The target was a type II toxin-antitoxin system RelE/ParE family toxin from Mucilaginibacter.

Target sequence: MKFEIVFSDAAHETFTAIQSQILDKWGKKSVIKFEKRVLKILEIISVSPFIYEAANINVNVRKASVHKNCSCFYKIGETSITVLFFWDNRQEPM

Starting nanobody, numbered sequentially along the chain: DVQLVESGGGSVQAGGSLRLSCAASGRTSSIFIVAWFRQAPGKEREFVVAILWSDGSTSYADSVKGRFTISVDNAKDTVYLQMNSLKPEDTAVYYCAAITISYREDDTPTYWGLGTQVTVSS

The predicted pose of the binder on its target:
Amino acid sequence: MKFEIVFSDAAHETFTAIQSQILDKWGKKSVIKFEKRVLKILEIISVSPFIYEAANINVNVRKASVHKNCSCFYKIGETSITVLFFWDNRQEPM
Amino acid sequence: DVQLVESGGGSVQAGGSLRLSCAASGRTSSIFIVAWFRQAPGKEREFVVAILWSDGSTSYADSVKGRFTISVDNAKDTVYLQMNSLKPEDTAVYYCAAITISYREDDTPTYWGLGTQVTVSS
């Protein structure tokens, strides 16, 4: 079964913020690397949503690592996965 | 539902400080992350800072790191944003947002406050 991926408002806002910061600090090639890693993670969780560690055991929220100190929080629903927030504390380029 | 009420905005000279509050009410047990965003006139809304409700860990935008501090008072369900060393480019409407989660698939909305104006003059 393949889950539909949905972005919350906050996920969209934080994804865009990270794209802008990477572009300003490290350039377009690094933005493309970030985007490809996120796409790969979304593909993985759409098929295997429980593969990453639990962030909240009560409500099916998981934390996927995009990069060292950069994470993606998502919630597993019945037929869809909601990306909740991109959490970024990176001090290194992708 | 979660309701958010921001307060503490105002006018200050560059180099000054302000403390914003975001009081949460309603289904506050559903809150996962509280974040501050800001929007200056004619610009896209931008991320400022976030705090994980459960463990207090934080994430700051580079533009505010070292100047702004987020904290939470769990007893009052209130999040604070201490803004120091304010600059004219910090002038914006500041919005509090709550990223919520629940047991049901359709209960993952983001709730937004109405915003509070911060004006920093040179």
């Amino acid at each position: 079964m393949k889950f539909e991926i949905v972005f919350s408002d906050a996920a969209h806002e934080t994804f865009t913020a990270i794209q802008s910061q990477i572009l300003d600090k490290w350039g377009k090639k690094s933005v493309i690397k970030f985007e490809k890693r996120v796409l790969k993670i979304l593909e993985i969780i759409s098929v295997s949503p429980f593969i990453y560690e639990a962030a909240n055991i009560n409500v099916n929220v998981r934390k996927a690592s995009v990069h060292k100190n950069c994470s993606c929080f998502y919630k597993i629903g019945e037929t869809s996965i909601t990306v909740l927030f991109f959490w970024d504390n990176r001090q290194e380029p992708m | 539902d979660v309701q958010l009420v921001e307060s503490g905005g105002g006018s200050v000279q560059a180099g000054g400080s302000l403390r914003l509050s975001c009081a949460a009410s309603g289904r506050t047990s559903s809150i996962f992350i509280v974040a501050w965003f800001r929007q200056a006139p004619g610009k896209e809304r931008e991320f400022v800072v976030a705090i994980l409700w459960s463990d207090g860990s934080t994430s700051y935008a580079d533009s505010v790191k070292g100047r702004f501090t987020i904290s939470v008072d769990n007893a009052k369900d209130t999040v604070y944003l201490q803004m120091n060393s304010l600059k004219p480019e910090d002038t914006a409407v500041y919005y509090c947002a709550a990223i919520t989660i629940s047991y049901r698939e359709d209960d993952t909305p983001t709730y937004w406050g109405l915003g509070t104006q911060v004006t920093v003059s040179s």

All structures and effects on binding were computed, and none was tested by experiment.

## Trial 1

The binder's CDR3 received proline in place of Glu105 and valine in place of Thr108. Glu105 had contacted target Gly77 and Glu78, hydrogen-bonding to the latter's backbone, while Thr108 lay against target Lys75. Predicted affinity improved, and the variant became the current lead. Pro105 kept both neighbors without the like charge beside Glu78, and Val108 additionally reached target Thr82 and Leu84. Reduced repulsion and broader nonpolar contact may both have helped.

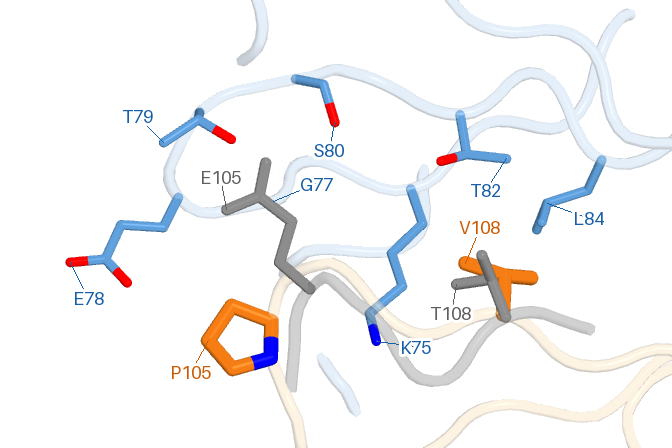
Pro105 and Val108 near target Lys75, Glu78 and Leu84, with old side chains gray, new ones orange and target residues blue. Each close-up shows one of several predicted models, with close polar atoms joined by dashes; only those that persist from model to model count as bonds in the text.

## Trial 2

This trial put glutamate in place of Phe32 (CDR1), isoleucine in place of Leu52 and isoleucine in place of Thr58 (both CDR2). Phe32 had touched target Asn56, Val61, Phe73 and Leu84, Leu52 had touched Phe73 and Trp87, and Thr58 was peripheral. Predicted binding went down sharply, and no reliable complex emerged. A charge on this largely hydrophobic patch was a plausible cause.

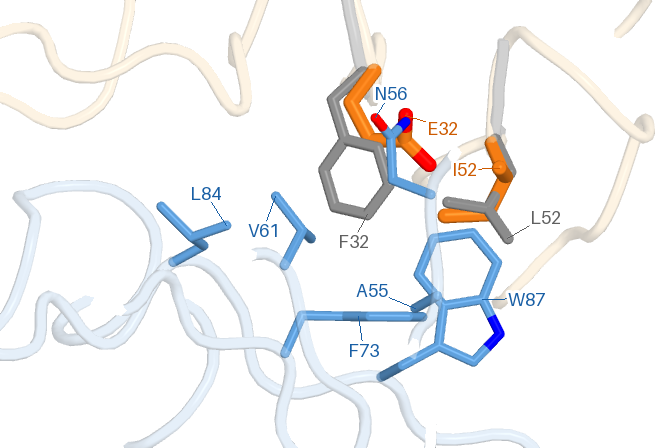
Glu32 and Ile52, overlaid on the earlier pose, near target Val61, Phe73 and Trp87.

## Trial 3

Threonine in place of Ile33 accompanied glycine in place of Asp106. Ile33 had rested on target Phe85 and Trp87, and Asp106 had hydrogen-bonded to target Ser80 and the Glu78 backbone. Together they made a much weaker predicted binder, with no dependable pose. Polarity beside the aromatic rings or the loss of CDR3 hydrogen bonds could have been responsible.

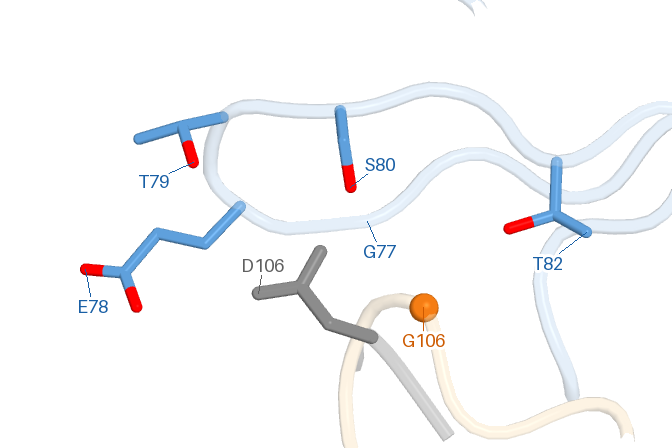
Glycine in place of Asp106, near target Gly77, Glu78 and Ser80.

## Trial 4

CDR3 took valine in place of Ile101, which had touched target Asn58 and Val61, and glutamate in place of Thr110, which had no stable partner. With this pair, modeled binding improved, and both were carried forward. Val101 met target Val59 and Val61, while Glu110 hydrogen-bonded to the backbone of target Asp9 and Ala10. Backbone amides at the start of a helix suit a carboxylate, which may have outweighed repulsion from Asp9.

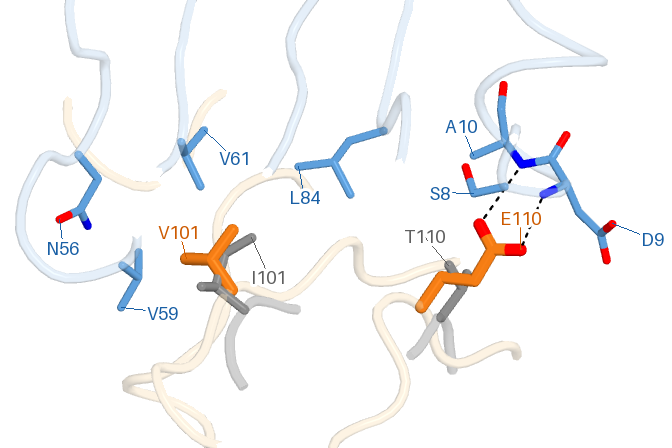
Val101 and Glu110 near target Asp9, Ala10, Val59 and Val61.

## Trial 5

Tyrosine in place of Phe32 was paired with serine in place of Thr58. Phe32 had lain on target Val61 and Phe73, whereas Thr58 only grazed Trp87. The pair amounted to a large downgrade in predicted binding. Tyr32 retained those contacts and added target Leu84, but binder Phe47 lost target Phe85. The hydroxyl may have suited the nonpolar patch poorly, although the contacts did not explain so large a decline.

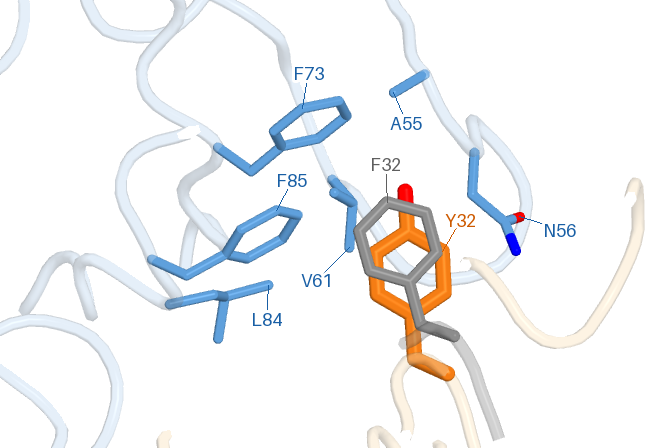
Tyrosine in place of Phe32, near target Val61, Phe73 and Leu84.

## Trial 6

The substitutions were lysine in place of Ala50, asparagine in place of Leu52 and alanine in place of Val101. Ala50 had contacted target Phe85 and Trp87, Leu52 target Phe73 and Trp87, and Val101 target Val59 and Val61. Predicted affinity worsened greatly, and the binder could not be placed with confidence. Charged and polar groups probably disrupted packing against the aromatic residues, while alanine offered less nonpolar surface.

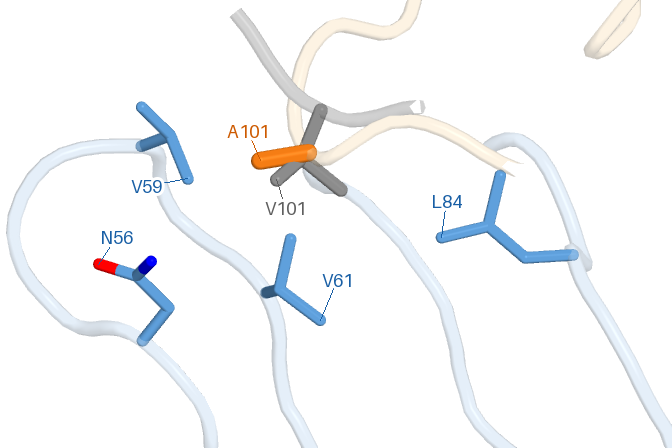
Alanine in place of Val101, overlaid on the earlier pose, near target Val59 and Val61.

## Trial 7

This trial combined phenylalanine in place of Ile51, glycine in place of Ser57 and asparagine in place of Pro109. The two CDR2 residues had only brushed target Trp87, and Pro109 had touched target Thr82. Computed binding went up, making this the current lead. Phe51 and Gly57 stayed marginal, but Asn109 hydrogen-bonded to target Lys75 and lay against Leu84, and binder Arg104 regained a backbone bond to Lys75. Firmer anchoring of CDR3 was a likely explanation, though no substitution was isolated.

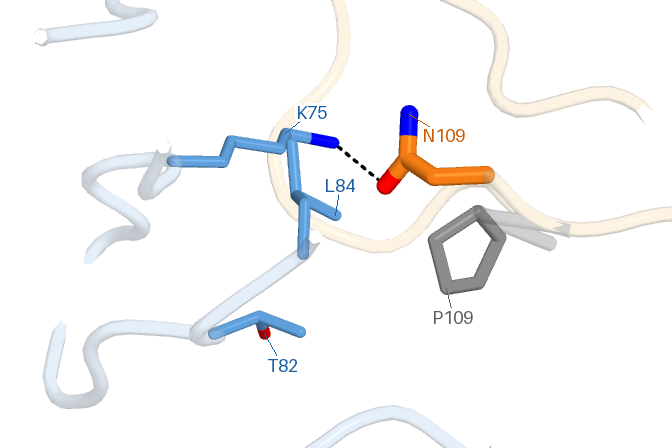
Asparagine in place of Pro109, near target Lys75, Thr82 and Leu84.

## Trial 8

The binder received glycine in place of Thr58 and glycine in place of Ser102. Thr58 had skimmed target Trp87, Glu92 and Pro93, and Ser102 target Lys75. The result was a far weaker predicted binder. Gly102 formed a backbone hydrogen bond to target Asn58, but binder Tyr103 lost that residue and Ile33 lost target Trp87. Since the replaced side chains had made little contact, added flexibility may have been the cost.

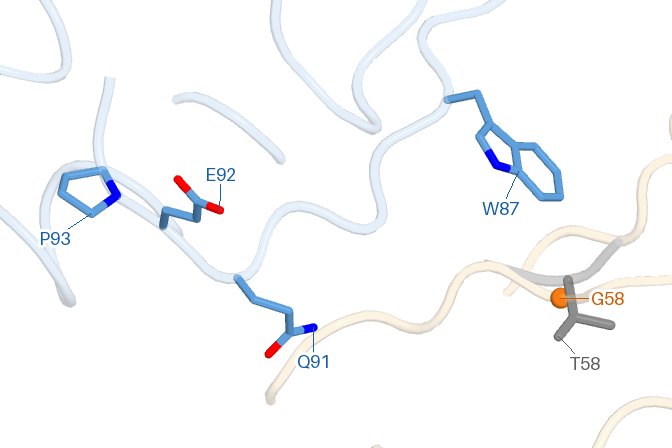
Glycine in place of Thr58, near target Trp87, Glu92 and Pro93.

## Trial 9

CDR3 took valine in place of Arg104, alanine in place of Asn109 and threonine in place of Glu110. Arg104, through its backbone, and Asn109 had hydrogen-bonded to target Lys75, and Glu110 to the backbone of target Asp9 and Ala10. With these changes, predicted binding weakened. Val104 preserved the backbone bond, but Ala109 had no lasting contact and Thr110 merely rested on Asp9, suggesting that the lost side-chain hydrogen bonds mattered.

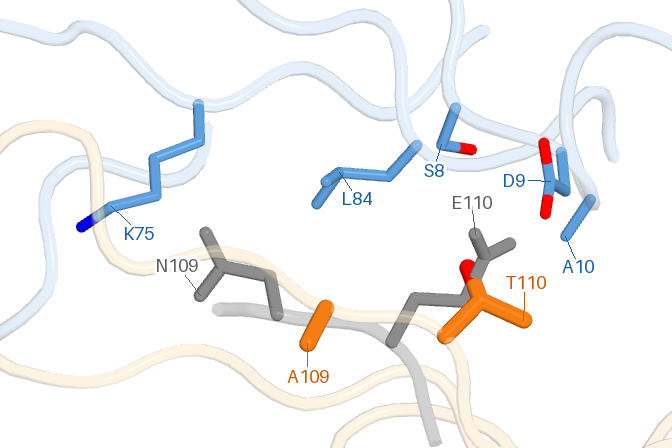
Ala109 and Thr110 near target Asp9, Ala10, Lys75 and Leu84.

## Trial 10

Valine in place of Ile33 came with aspartate in place of Tyr103. Ile33 had spanned target Phe73, Phe85 and Trp87, and Tyr103 had contacted target Asn58. This was a major downgrade in modeled binding. Val33 reached only Phe85, which binder Ala35 and Phe47 no longer touched, and Asp103 scarcely met the target. The smaller side chains probably left the interface underfilled.

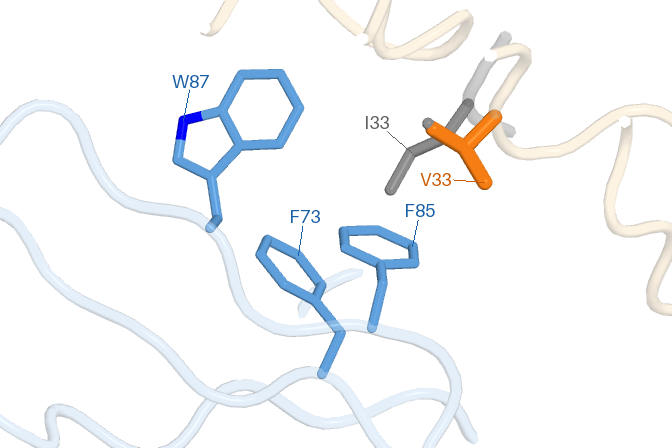
Valine in place of Ile33, near target Phe73, Phe85 and Trp87.

## Trial 11

This variant had leucine in place of Phe32 and glutamine in place of Asn109. Phe32 had covered target Ala55, Asn56, Val61 and Phe73, while Asn109 engaged target Lys75 and Leu84. Predicted affinity worsened substantially. Leu32 made only glancing contacts and Gln109 no persistent ones. Similar chemistry was apparently insufficient without the right shape and length.

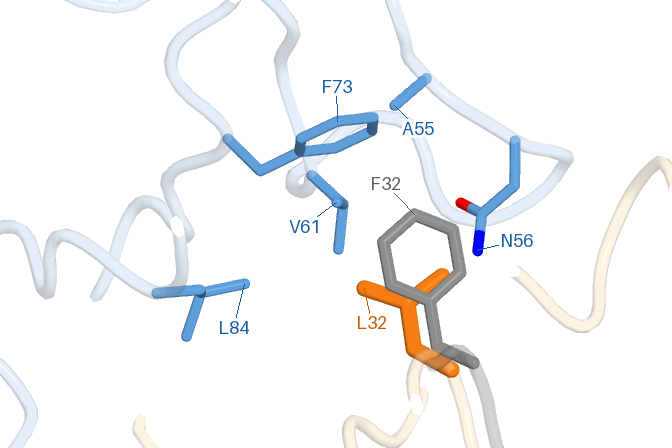
Leucine in place of Phe32, near target Asn56, Val61 and Phe73.

## Trial 12

Phenylalanine in place of Leu52 was combined with aspartate in place of Glu110. Leu52 had contacted target Phe73 and Trp87, and Glu110 the backbone of target Asp9 and Ala10. Predicted binding went down steeply. Both new residues kept those interactions, but the binder's framework lost contacts with target Ala10 and Phe85 and the salt bridge from its Arg45 to target Glu13. The bulkier ring or the shorter acid may have shifted the binder.

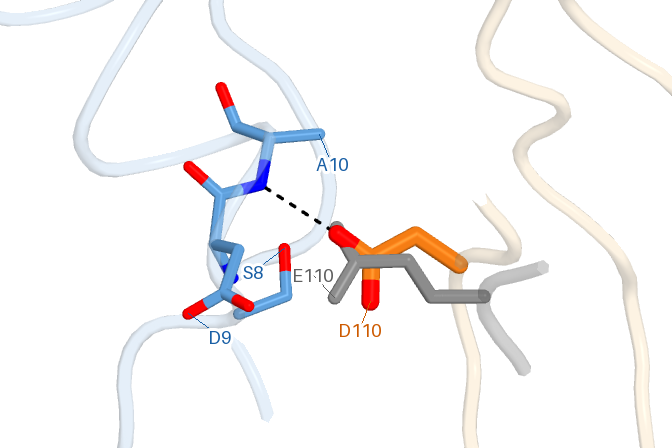
Aspartate in place of Glu110, near target Ser8, Asp9 and Ala10.

## Trial 13

The binder took phenylalanine in place of Ile33, which had touched target Phe73, Phe85 and Trp87, and asparagine in place of Asp107, which had grazed target Lys75. It ended up a weaker predicted binder. Asn107 remained marginal, Phe33 lost Phe73, and binder Ala35 and Phe47 lost Phe85. The larger ring may have displaced its neighbors.

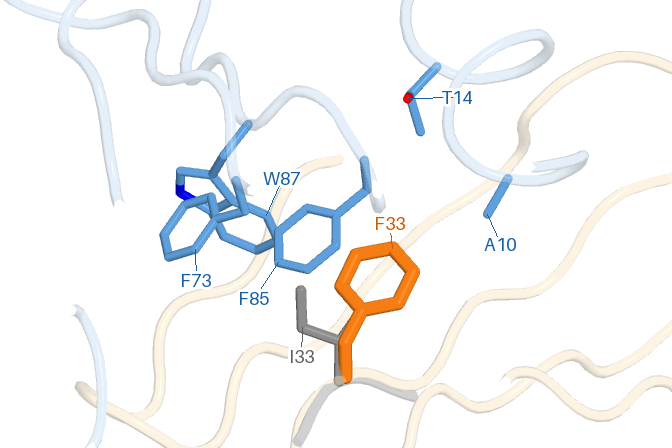
Phenylalanine in place of Ile33, near target Phe73, Phe85 and Trp87.

## Trial 14

Leucine in place of the peripheral Thr58 was tested alongside glutamine in place of Asn109, a partner of target Lys75 and Leu84. With both present, computed binding weakened. Leu58 only brushed target Trp87, and Gln109 formed no hydrogen bond to Lys75. As in trial 11, the longer amide appeared poorly positioned.

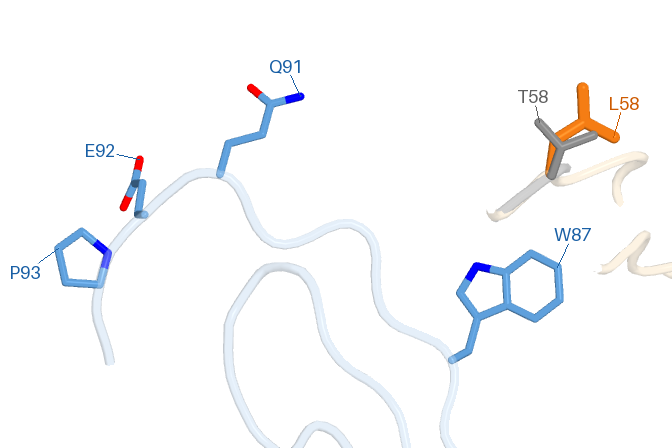
Leucine in place of Thr58, near target Trp87, Glu92 and Pro93.

## Trial 15

This trial introduced aspartate in place of Ser30, serine in place of Gly57 and threonine in place of Glu110. Ser30 had no regular partner, Gly57 had skimmed target Trp87, and Glu110 had bonded to the backbone of target Asp9 and Ala10. The combination was a downgrade in predicted binding. Positions 30 and 57 gained no contacts, while Thr110 lacked the hydrogen bonds, making it the likeliest cause.

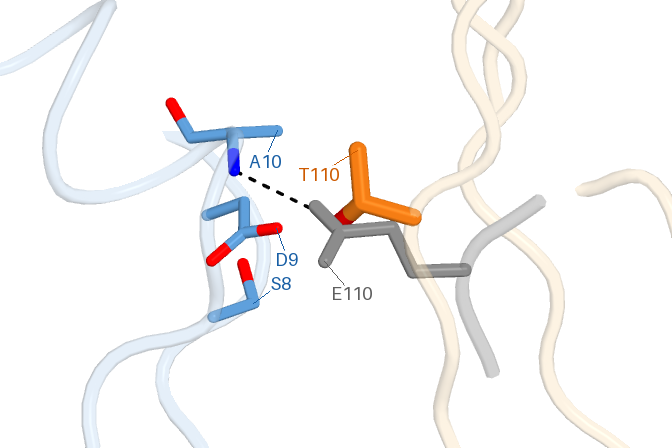
Threonine in place of Glu110, near target Ser8, Asp9 and Ala10.

## Trial 16

The substitutions were phenylalanine in place of Ile33, proline in place of Phe51 and lysine in place of Arg104. Ile33 had bridged target Phe73, Phe85 and Trp87, Phe51 had grazed Trp87, and the Arg104 backbone had bonded to target Lys75. Modeled affinity worsened markedly. Lys104 kept its bond, but Phe33 touched only Phe85, which binder Ala35, Phe47 and Ala50 all lost. Proline may have distorted the strand entering CDR2, compounding any crowding by Phe33.

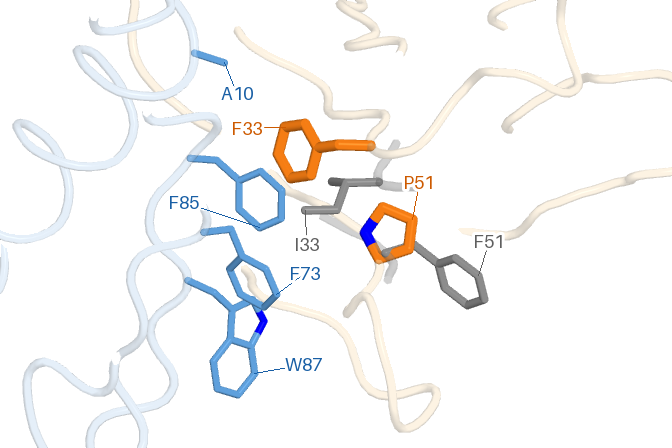
Phe33 and Pro51 near target Phe73, Phe85 and Trp87.

## Trial 17

Alanine in place of Asn109 and threonine in place of Glu110 changed the residues bonded to target Lys75 and to the Asp9 and Ala10 backbone, respectively. Predicted binding went down. Neither new residue made those hydrogen bonds. The decline in trial 9 thus recurred with Arg104 intact, supporting the importance of this pair without separating its members.

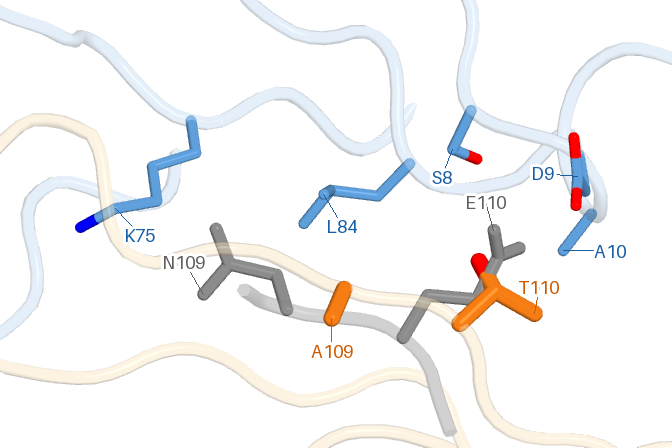
Threonine at 110 and alanine at 109, near target Asp9, Ala10 and Lys75.

## What the predictions favored

The best design came from trial 7 and was predicted, in a confidently modeled complex, to bind far better than the start. It carried the substitutions Phe51, Gly57, Val101, Pro105, Val108, Asn109 and Glu110.

Final sequence: DVQLVESGGGSVQAGGSLRLSCAASGRTSSIFIVAWFRQAPGKEREFVVAFLWSDGGTSYADSVKGRFTISVDNAKDTVYLQMNSLKPEDTAVYYCAAITVSYRPDDVNEYWGLGTQVTVSS

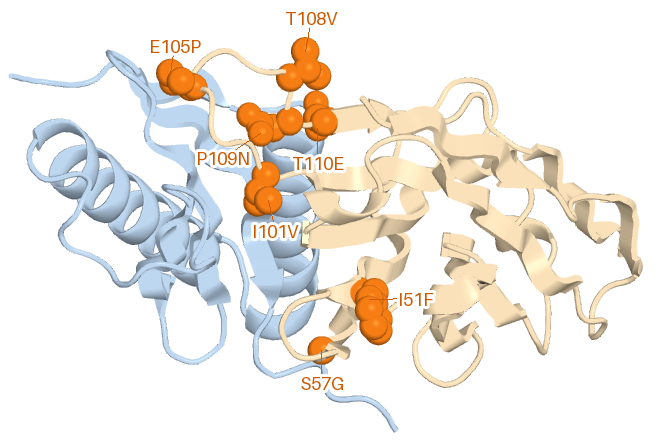
The final complex, with the target pale blue, the binder pale orange and side chains differing from the start as orange spheres.

The predictions favored close hydrophobic packing on target Val61, Phe73, Phe85 and Trp87, supplied by binder Phe32, Ile33, Ala35, Phe47, Ala50, Leu52, Ile99 and Val101. Every variant altering position 32, 33 or 52 fared worse, even with conservative replacements, although each also carried other substitutions. Around this core, binder Phe37 and Phe47 lay along the target helix bearing Thr14, and binder Arg45 and Asp62 formed salt bridges with target Glu13 and Lys25.

In CDR3, the models preferred an uncharged proline at 105 beside target Glu78, a short amide at 109 for target Lys75, and glutamate at 110 for the backbone of target Asp9 and Ala10. They argued against adding charge or polarity to the core, resizing its side chains, loosening the loops with glycine at both 58 and 102, or giving up the hydrogen bonds at 109 and 110.